# Nanobody variants against an alpha-glycerophosphate oxidase domain

The target was the alpha-glycerophosphate oxidase C-terminal domain-containing protein from a Deltaproteobacteria bacterium.

Target sequence: MSDQRLLSPLVPGRPEILAIVDWAVHRELAQTVCDVMVRRTQLYFRDTNQGLDATEAVADRMAELLGWDEDRRNEEVLRYQDEVALSRRWRDEL

Starting nanobody, numbered sequentially along the chain: QVQLVESGGGLVQPGRSLRLSCAASGYISSTSSMAWYRQAPGKQRELVASIYGDGITNYADSVKGRFTISRDNGKNTVYLQMNSLKPEDTAVYYCNVRSGKYWGQGTQVTVSS

This is the structural model for those sequences.
């Protein structure tokens, strides 16, 4: 099976591709989905939906690279979703 | 392995409502994203609405205030309530789970007088 998945965009219409997760993990030592989304790629800031459409693809790839089981993968997805939700609740509490 | 089956499409007059359902077979985590996309003839597939495990929702600008996405995790089902339908909403609507990993075969929605 060719690894063409690595060329897929993380977010439709944006230049970031799945292979950037491999770079973040191997070269920049990302350990969590939040590391990738906030600190490495900065999709949290750059994407209008804060990268939510990329979260599961990033988590799935990190699970492959770091050996996460399904529980850890789901935990990482939830942690990032909570981070986004918290940022949006700030705006609602004027 | 997850299979998705959409239902609820049809032909309706402008201004009317439809409710789409997408039932999933197999395991779907409560944290998995669920979404509706649509594709009109000759156009690219576009996001309509998405809902995430934390209840966060996102809508295309063209449907805000008219469409509501919701999910029932106990039934592994995502819904799209489509109110005030317009001819430009005519498309095949696709259910999507886990951010592009699983796709349904689509249900046709046609809004015409």
């Amino acid at each position: 099976m060719s690894d063409q998945r690595l060329l897929s965009p993380l977010v439709p219409g944006r230049p970031e591709i799945l292979a950037i997760v491999d770079w973040a993990v191997h070269r920049e030592l990302a350990q969590t989905v939040c590391d990738v989304m906030v600190r490495r790629t900065q999709l949290y800031f750059r994407d209008t939906n804060q990268g939510l459409d990329a979260t599961e693809a990033v988590a799935d790839r990190m699970a492959e690279l770091l050996g996460w089981d399904e529980d850890r993968r789901n935990e990482e997805v939830l942690r990032y979703q909570d981070e986004v939700a918290l940022s949006r609740r700030w705006r609602d509490e004027l | 392995q997850v299979q998705l089956v959409e239902s609820g499409g049809g032909l309706v007059q402008p201004g009317r409502s439809l409710r789409l359902s997408c039932a999933a077979s197999g395991y779907i985590s409560s944290t998995s994203s669920m979404a509706w996309y649509r594709q009109a003839p000759g156009k690219q597939r576009e996001l309509v609405a998405s809902i995430y495990g934390d209840g966060i929702t996102n809508y295309a600008d063209s449907v805000k205030g008219r469409f509501t996405i919701s999910r029932d995790n106990g039934k592994n089902t995502v819904y799209l309530q489509m109110n005030s339908l317009k001819p430009e909403d005519t498309a095949v609507y696709y259910c999507n789970v886990r951010s592009g990993k699983y796709w349904g075969q689509g249900t046709q929605v046609t809004v015409s007088s």

All structures and effects on binding described here were computed, and none has been tested experimentally.

## 1. Ser32Tyr/Asp54Phe

The binder's Ser32, in CDR1, hydrogen-bonded to target Glu56, while Asp54, in CDR2, sat near the target's similarly charged Asp82. Against the starting design, Ser32Tyr/Asp54Phe was predicted to bind far more strongly, and it became the current lead.

Phe54 lay against target Leu78, Gln81, Asp82 and Ala85, whereas Tyr32 only grazed the surface. The binder's Thr31 traded its hydrogen bond with target Gln81 for one with Asn74. Relieving charge repulsion while covering more of the helix probably helped, though neither replacement was tried alone.

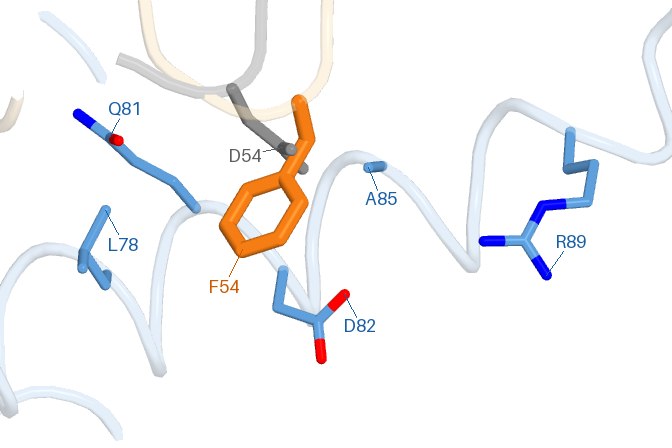
Asp54Phe beside target Leu78, Gln81, Asp82 and Ala85, with the old side chain gray, the new one orange and target residues blue. Throughout, dashed lines are the polar contacts of just the one model drawn; some don't hold up in repeat predictions, and the text doesn't count them.

## 2. Ser33His/Tyr52His/Asn58Thr

In CDR1, Ser33 hydrogen-bonded to target Glu56. In CDR2, Tyr52 hydrogen-bonded to target Asn49 and Asp53 and touched Leu52 and Gln81, while Asn58 rested against Asn49. With these replacements, predicted binding weakened sharply.

The variant could not be reliably placed on the target. Histidine may have been too short to stand in for Tyr52, or too bulky for position 33.

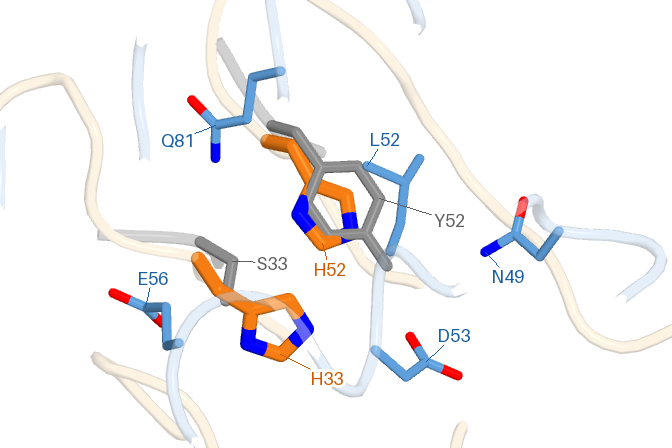
Tyr52His and Ser33His with target Asn49, Leu52, Asp53, Glu56 and Gln81.

## 3. Tyr32Trp/Gly53Tyr/Phe54Leu

The binder's Tyr32 made only glancing contact, Gly53 in CDR2 bonded through its backbone to target Gln81, and Phe54 covered the helix around Asp82. This variant's modeled engagement with the target faded.

Trp32 hydrogen-bonded to target Asn74 and Tyr53 reached Leu78, but Leu54 touched only Asp82, and the binder's Tyr52 lost its bond to Asn49. Reduced coverage at position 54 may have outweighed the additions.

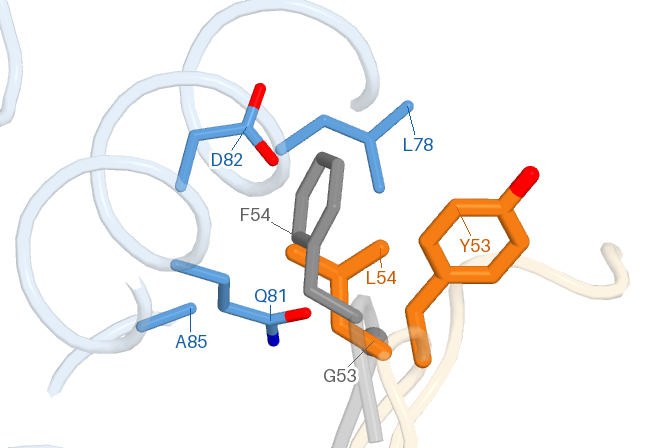
Phe54Leu and Gly53Tyr with target Leu78, Gln81, Asp82 and Ala85.

## 4. Ser29Phe/Ser33Asp/Arg98Asp

In CDR1, Ser29 brushed target Asn74 and Ser33 bonded to Glu56. Arg98, in CDR3, formed salt bridges with target Asp60 and Glu70. The replacements rendered the binder far less sticky in the prediction.

No dependable binding position emerged. Reversing the charge at position 98 was a likely cause, since it would turn attraction to those acidic residues into repulsion.

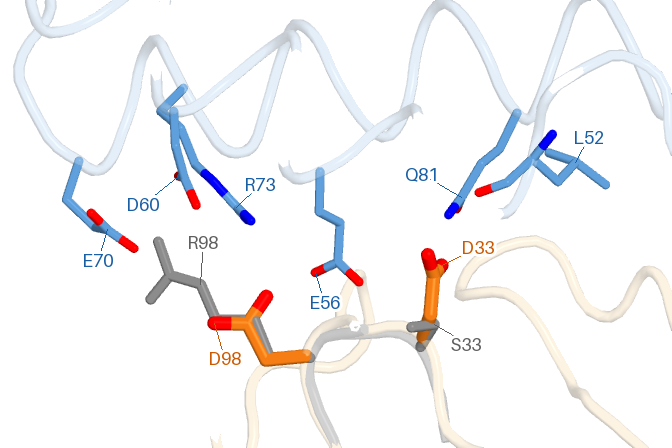
Arg98Asp and Ser33Asp laid onto the lead's pose, with target Glu56, Asp60, Glu70 and Arg73.

## 5. Tyr52Glu/Asn58Arg

The binder's Tyr52 and Asn58 both met target Asn49, and Tyr52 also bonded to Asp53. The double replacement greatly reduced predicted affinity.

The modeled complex was too uncertain to read contacts from. Glutamate would remove the aromatic ring and bring negative charge near target Asp53, although Arg58 could also have contributed.

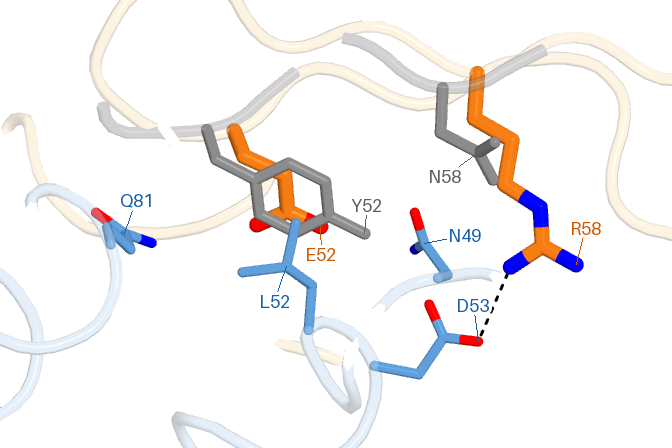
Tyr52Glu and Asn58Arg with target Asn49, Leu52, Asp53 and Gln81.

## 6. Ile56Leu

Ile56, in CDR2, lay against target Gln81, Val84 and Ala85. Compared with the current lead, Ile56Leu was predicted to be stronger, and it was carried forward.

Leu56 kept those neighbors and added target Leu52 and Arg88. Leucine branches farther from the backbone than isoleucine, which may have suited this largely nonpolar patch in this particular design.

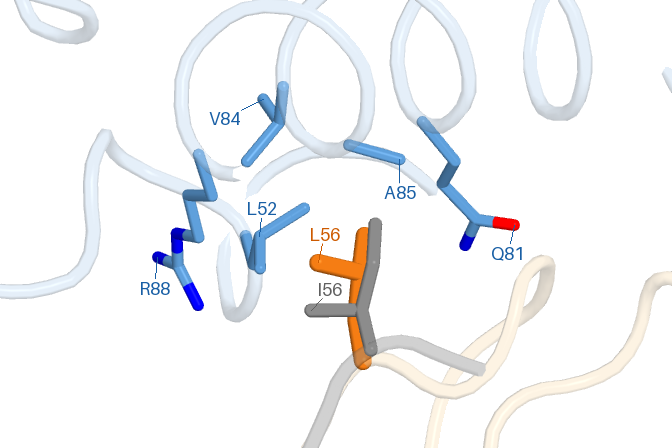
Ile56Leu with target Leu52, Gln81, Val84, Ala85 and Arg88.

## 7. Ser50Ile/Gly53Tyr/Leu56Phe

In CDR2, Ser50 skimmed target Asp53, Gly53 bonded to Gln81, and Leu56 occupied the patch around Val84. With the larger side chains, computed binding weakened greatly.

Ile50 added little. Tyr53 reached target Leu78, but it and Phe56 both lost hold of Gln81. The binder's Thr31 also parted from Asn74, and Tyr52 lost its bond to Asn49. The combined bulk may have disturbed how the loops sat.

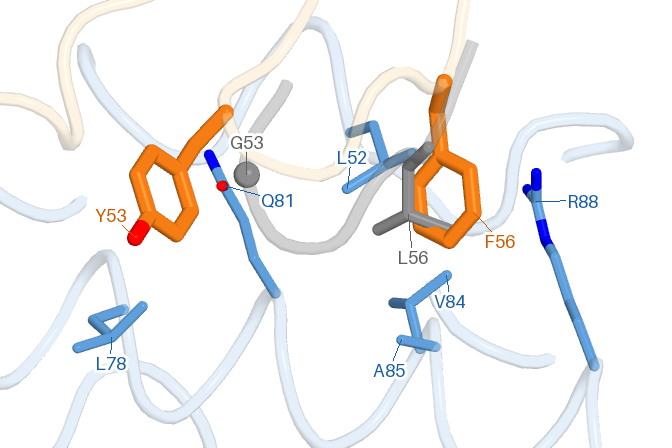
Leu56Phe and Gly53Tyr with target Leu52, Leu78, Gln81, Val84, Ala85 and Arg88.

## 8. Ser33Asp/Phe54Asn/Ser99Arg

The binder's Ser33 and its CDR3 residue Ser99 both hydrogen-bonded to target Glu56, while Phe54 covered Leu78, Gln81, Asp82 and Ala85. This variant's predicted engagement intensified, making it the current lead.

Arg99 formed a salt bridge with target Asp53, and Asn54 hydrogen-bonded to Gln81 and Asp82. Asp33 bonded to Gln81, though it sat near the acidic Asp53 and Glu56. Both Asp33 and Arg99 kept backbone bonds to Glu56. Elsewhere, the binder's Ser50 gained a bond to Asp53, while Leu56 lost touch with Leu52 and Gln81. The new polar network plausibly outweighed the repulsion, but no single replacement could be credited.

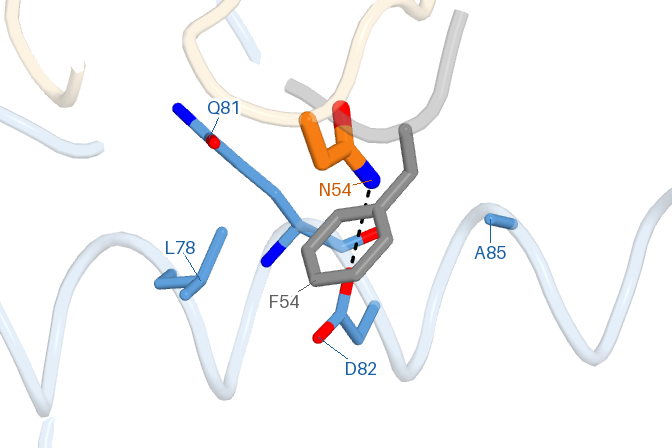
Phe54Asn with target Leu78, Gln81, Asp82 and Ala85.

## 9. Thr31Leu

Thr31, in CDR1, rested against target Asn74 and Val77. Thr31Leu left the binder about as sticky as before in the model, and the current lead stayed.

Leu31 kept target Asn74 and swapped Val77 for Leu78, apparently an even trade of nonpolar contacts.

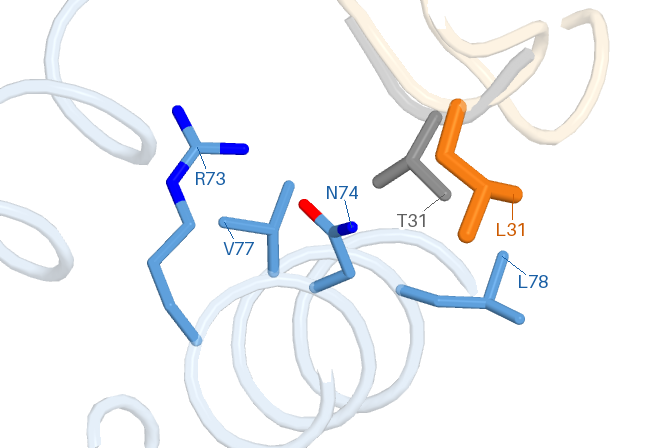
Thr31Leu with target Asn74, Val77 and Leu78.

## 10. Ser29Arg/Tyr32Asp

The binder's Ser29 only brushed target Asn74, while Tyr32 by now hydrogen-bonded to Glu70. The pair of replacements lowered predicted affinity.

Arg29 gained a salt bridge with target Asp71, but Asp32 gave up the Glu70 bond and sat near the negative Glu56. The binder's Thr31 also lost Asn74 and Val77. Those costs seemed to exceed the value of the new bridge.

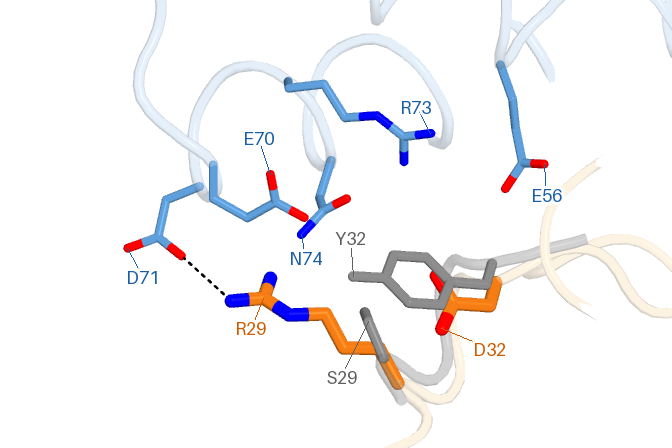
Ser29Arg and Tyr32Asp with target Glu56, Glu70, Asp71 and Asn74.

## 11. Gly53Gln/Thr57Gln/Arg98Tyr

The binder's Gly53 bonded to target Gln81, Thr57 in CDR2 grazed Arg88, and Arg98 paired with Asp60 and Glu70. Against the current lead, this combination was predicted to be far weaker.

Its placement on the target was unresolved. Tyrosine could not reproduce arginine's salt bridges, and a side chain at position 53 may have added crowding.

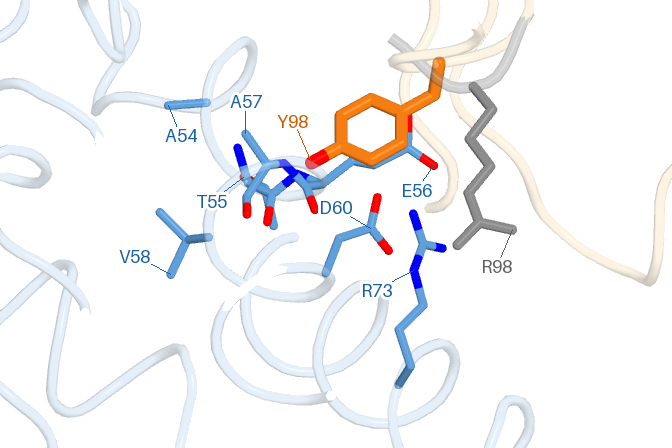
Arg98Tyr laid onto the lead's pose, with target Glu56, Ala57, Asp60 and Arg73.

## 12. Arg98Leu

The binder's Arg98 bridged target Asp60 and Glu70, but also lay near the positively charged Arg73. With Arg98Leu alone, predicted binding fell steeply.

No credible pose remained. This isolated replacement suggested that the salt bridges were worth much more than any relief from repulsion by target Arg73.

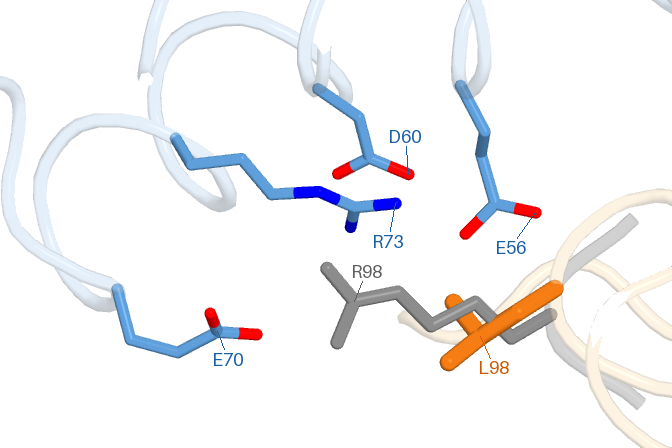
Arg98Leu laid onto the lead's pose, with target Glu56, Asp60, Glu70 and Arg73.

## 13. Leu56Ile

In the current lead, the binder's Leu56 touched only target Val84 and Ala85. The Leu56Ile variant's modeled engagement remained about steady, so leucine was retained.

Ile56 kept both contacts and added target Leu52. Leucine's earlier advantage evidently depended on its surroundings, which had changed in variant 8.

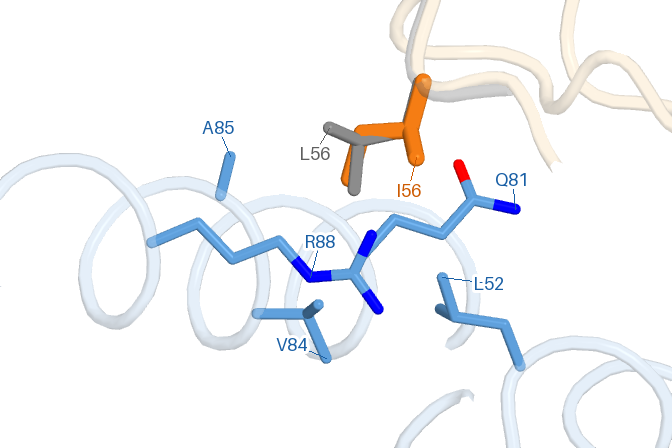
Leu56Ile with target Leu52, Gln81, Val84, Ala85 and Arg88.

## 14. Thr31Ser/Ser50Tyr/Arg98Tyr

The binder's Thr31 met target Asn74 and Val77, Ser50 hydrogen-bonded to Asp53, and Arg98 held Asp60 and Glu70. These replacements made the binder much less sticky by prediction.

The variant found no trustworthy fit. Losing Arg98 may have been enough, so the result said little about positions 31 and 50.

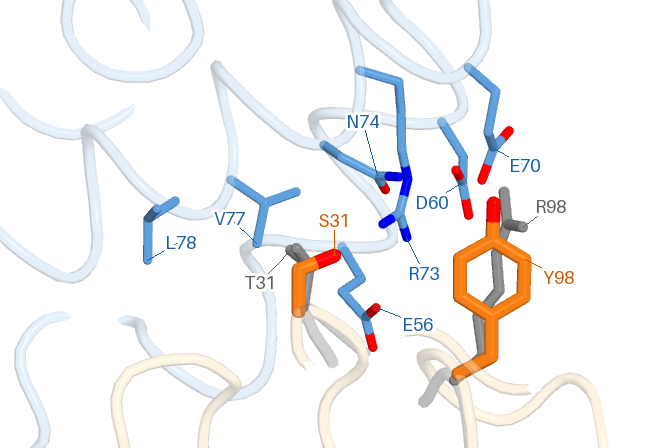
Arg98Tyr and Thr31Ser laid onto the lead's pose, with target Asp60, Glu70, Asn74 and Val77.

## 15. Asn54Leu

The binder's Asn54 hydrogen-bonded to target Gln81 and Asp82. The Asn54Leu replacement reduced computed affinity.

Leu54 touched target Leu78, Gln81 and Asp82 but bonded to none of them. Leucine seemed to offer neither asparagine's hydrogen bonds nor the broader coverage phenylalanine had provided.

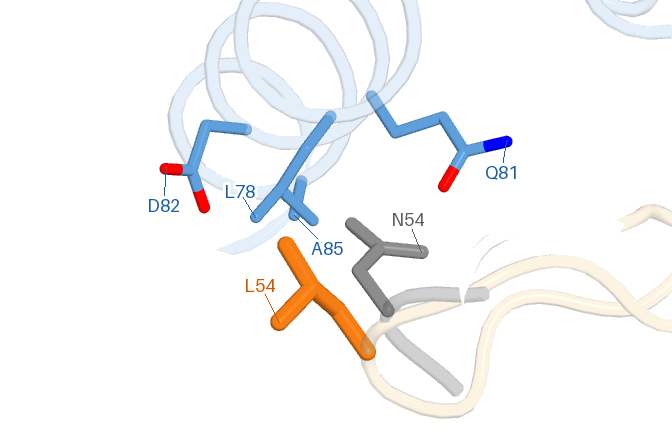
Asn54Leu with target Leu78, Gln81, Asp82 and Ala85.

## 16. Ser29Trp/Asp33Arg/Arg98Tyr

The binder's Ser29 skimmed target Asn74, Asp33 bonded to Glu56 and Gln81, and Arg98 paired with Asp60 and Glu70. Relative to the current lead, the variant was predicted to be much weaker.

The pose shifted, and Trp29 made no lasting contact. Arg33 formed a salt bridge with target Asp53, while Tyr98 touched Glu56 and hydrogen-bonded to Asp60. The binder's Ser50, Tyr52 and Asn58 each lost a contact. A positive charge at position 33 apparently could not make up for removing the one at 98.

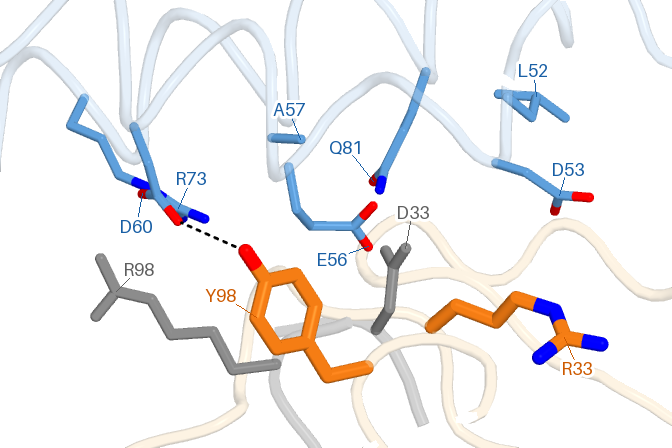
Asp33Arg and Arg98Tyr with target Asp53, Glu56, Asp60, Arg73 and Gln81.

## 17. Tyr52Ile/Arg99Tyr

The binder's Tyr52 and Arg99 converged on target Asp53, through a hydrogen bond and a salt bridge respectively. With both replaced, modeled binding weakened severely.

No convincing complex formed in the model. Stripping Asp53 of both partners was a plausible cause, though their individual shares were unknown.

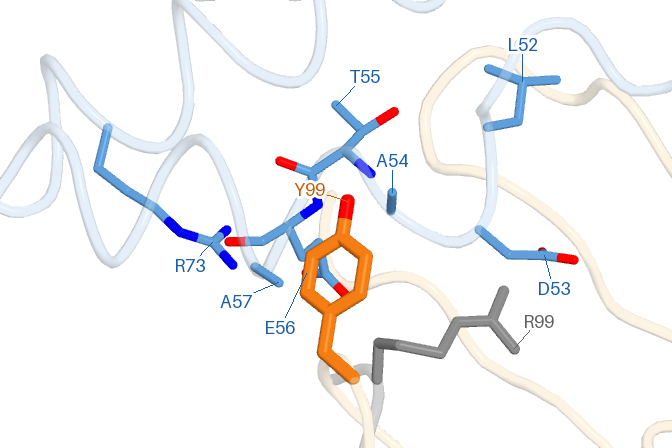
Arg99Tyr laid onto the lead's pose, with target Leu52, Asp53, Glu56 and Ala57.

## 18. Tyr52Ile/Gly53Asn

The binder's Tyr52 bonded to target Asn49 and Asp53, and neighboring Gly53 bonded to Gln81. This variant's predicted engagement faded sharply.

Its position was uncertain even with Arg99 intact. Isoleucine lacks tyrosine's hydroxyl and ring, and asparagine may have constrained the loop where glycine had allowed it to bend.

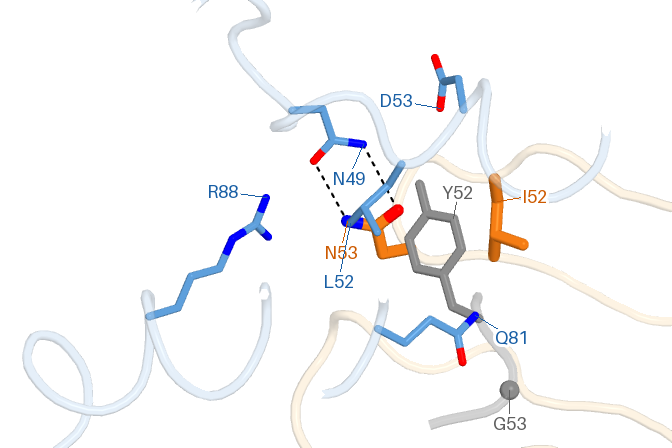
Tyr52Ile and Gly53Asn with target Asn49, Leu52, Asp53 and Gln81.

## What the predictions favor

The best design was variant 8, carrying Ser32Tyr/Ser33Asp/Asp54Asn/Ile56Leu/Ser99Arg relative to the start. It was predicted to bind far better than the starting nanobody, with a confidently modeled interface.

Final sequence: QVQLVESGGGLVQPGRSLRLSCAASGYISSTYDMAWYRQAPGKQRELVASIYGNGLTNYADSVKGRFTISRDNGKNTVYLQMNSLKPEDTAVYYCNVRRGKYWGQGTQVTVSS

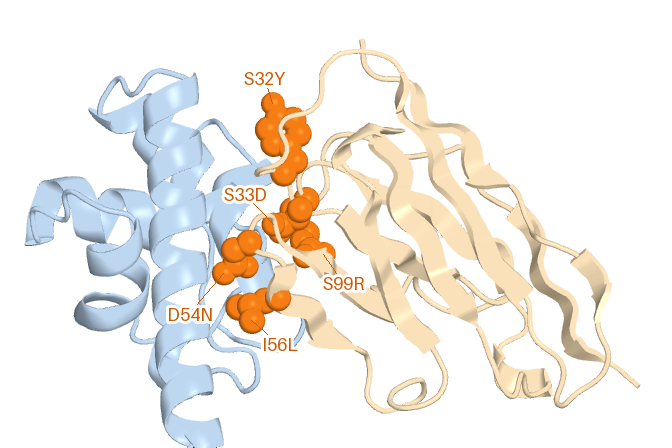
The final complex, with the target pale blue, the binder pale orange and side chains that differ from the start as orange spheres.

The predictions favored positive charge in CDR3 facing the target's acidic residues. The clearest case was the binder's Arg98, paired with target Asp60 and Glu70: every variant lacking it fared far worse. Arg99 complemented target Asp53, although its benefit was never isolated.

In CDR2, they favored Tyr52 for bonding to target Asn49 and Asp53, a small polar Ser50 beside Asp53, and Gly53 against Gln81. Variants that changed these always lost ground, though always with other replacements present. Position 54 did best with neutral, hydrogen-bonding asparagine facing target Gln81 and Asp82. Position 56 suited an aliphatic side chain over Val84 and Ala85, with leucine and isoleucine comparable in the final setting.

In CDR1, position 31 accepted threonine or leucine near target Asn74, Tyr32 supplied a bond to Glu70, and position 33 held Glu56 through its backbone. Asp33 was tolerated in a design that also carried Arg99, so nearby like charges were not always prohibitive. The predictions argued mainly against removing Arg98, replacing Tyr52, crowding CDR2, or giving up established hydrogen bonds for nonpolar contact or a peripheral salt bridge.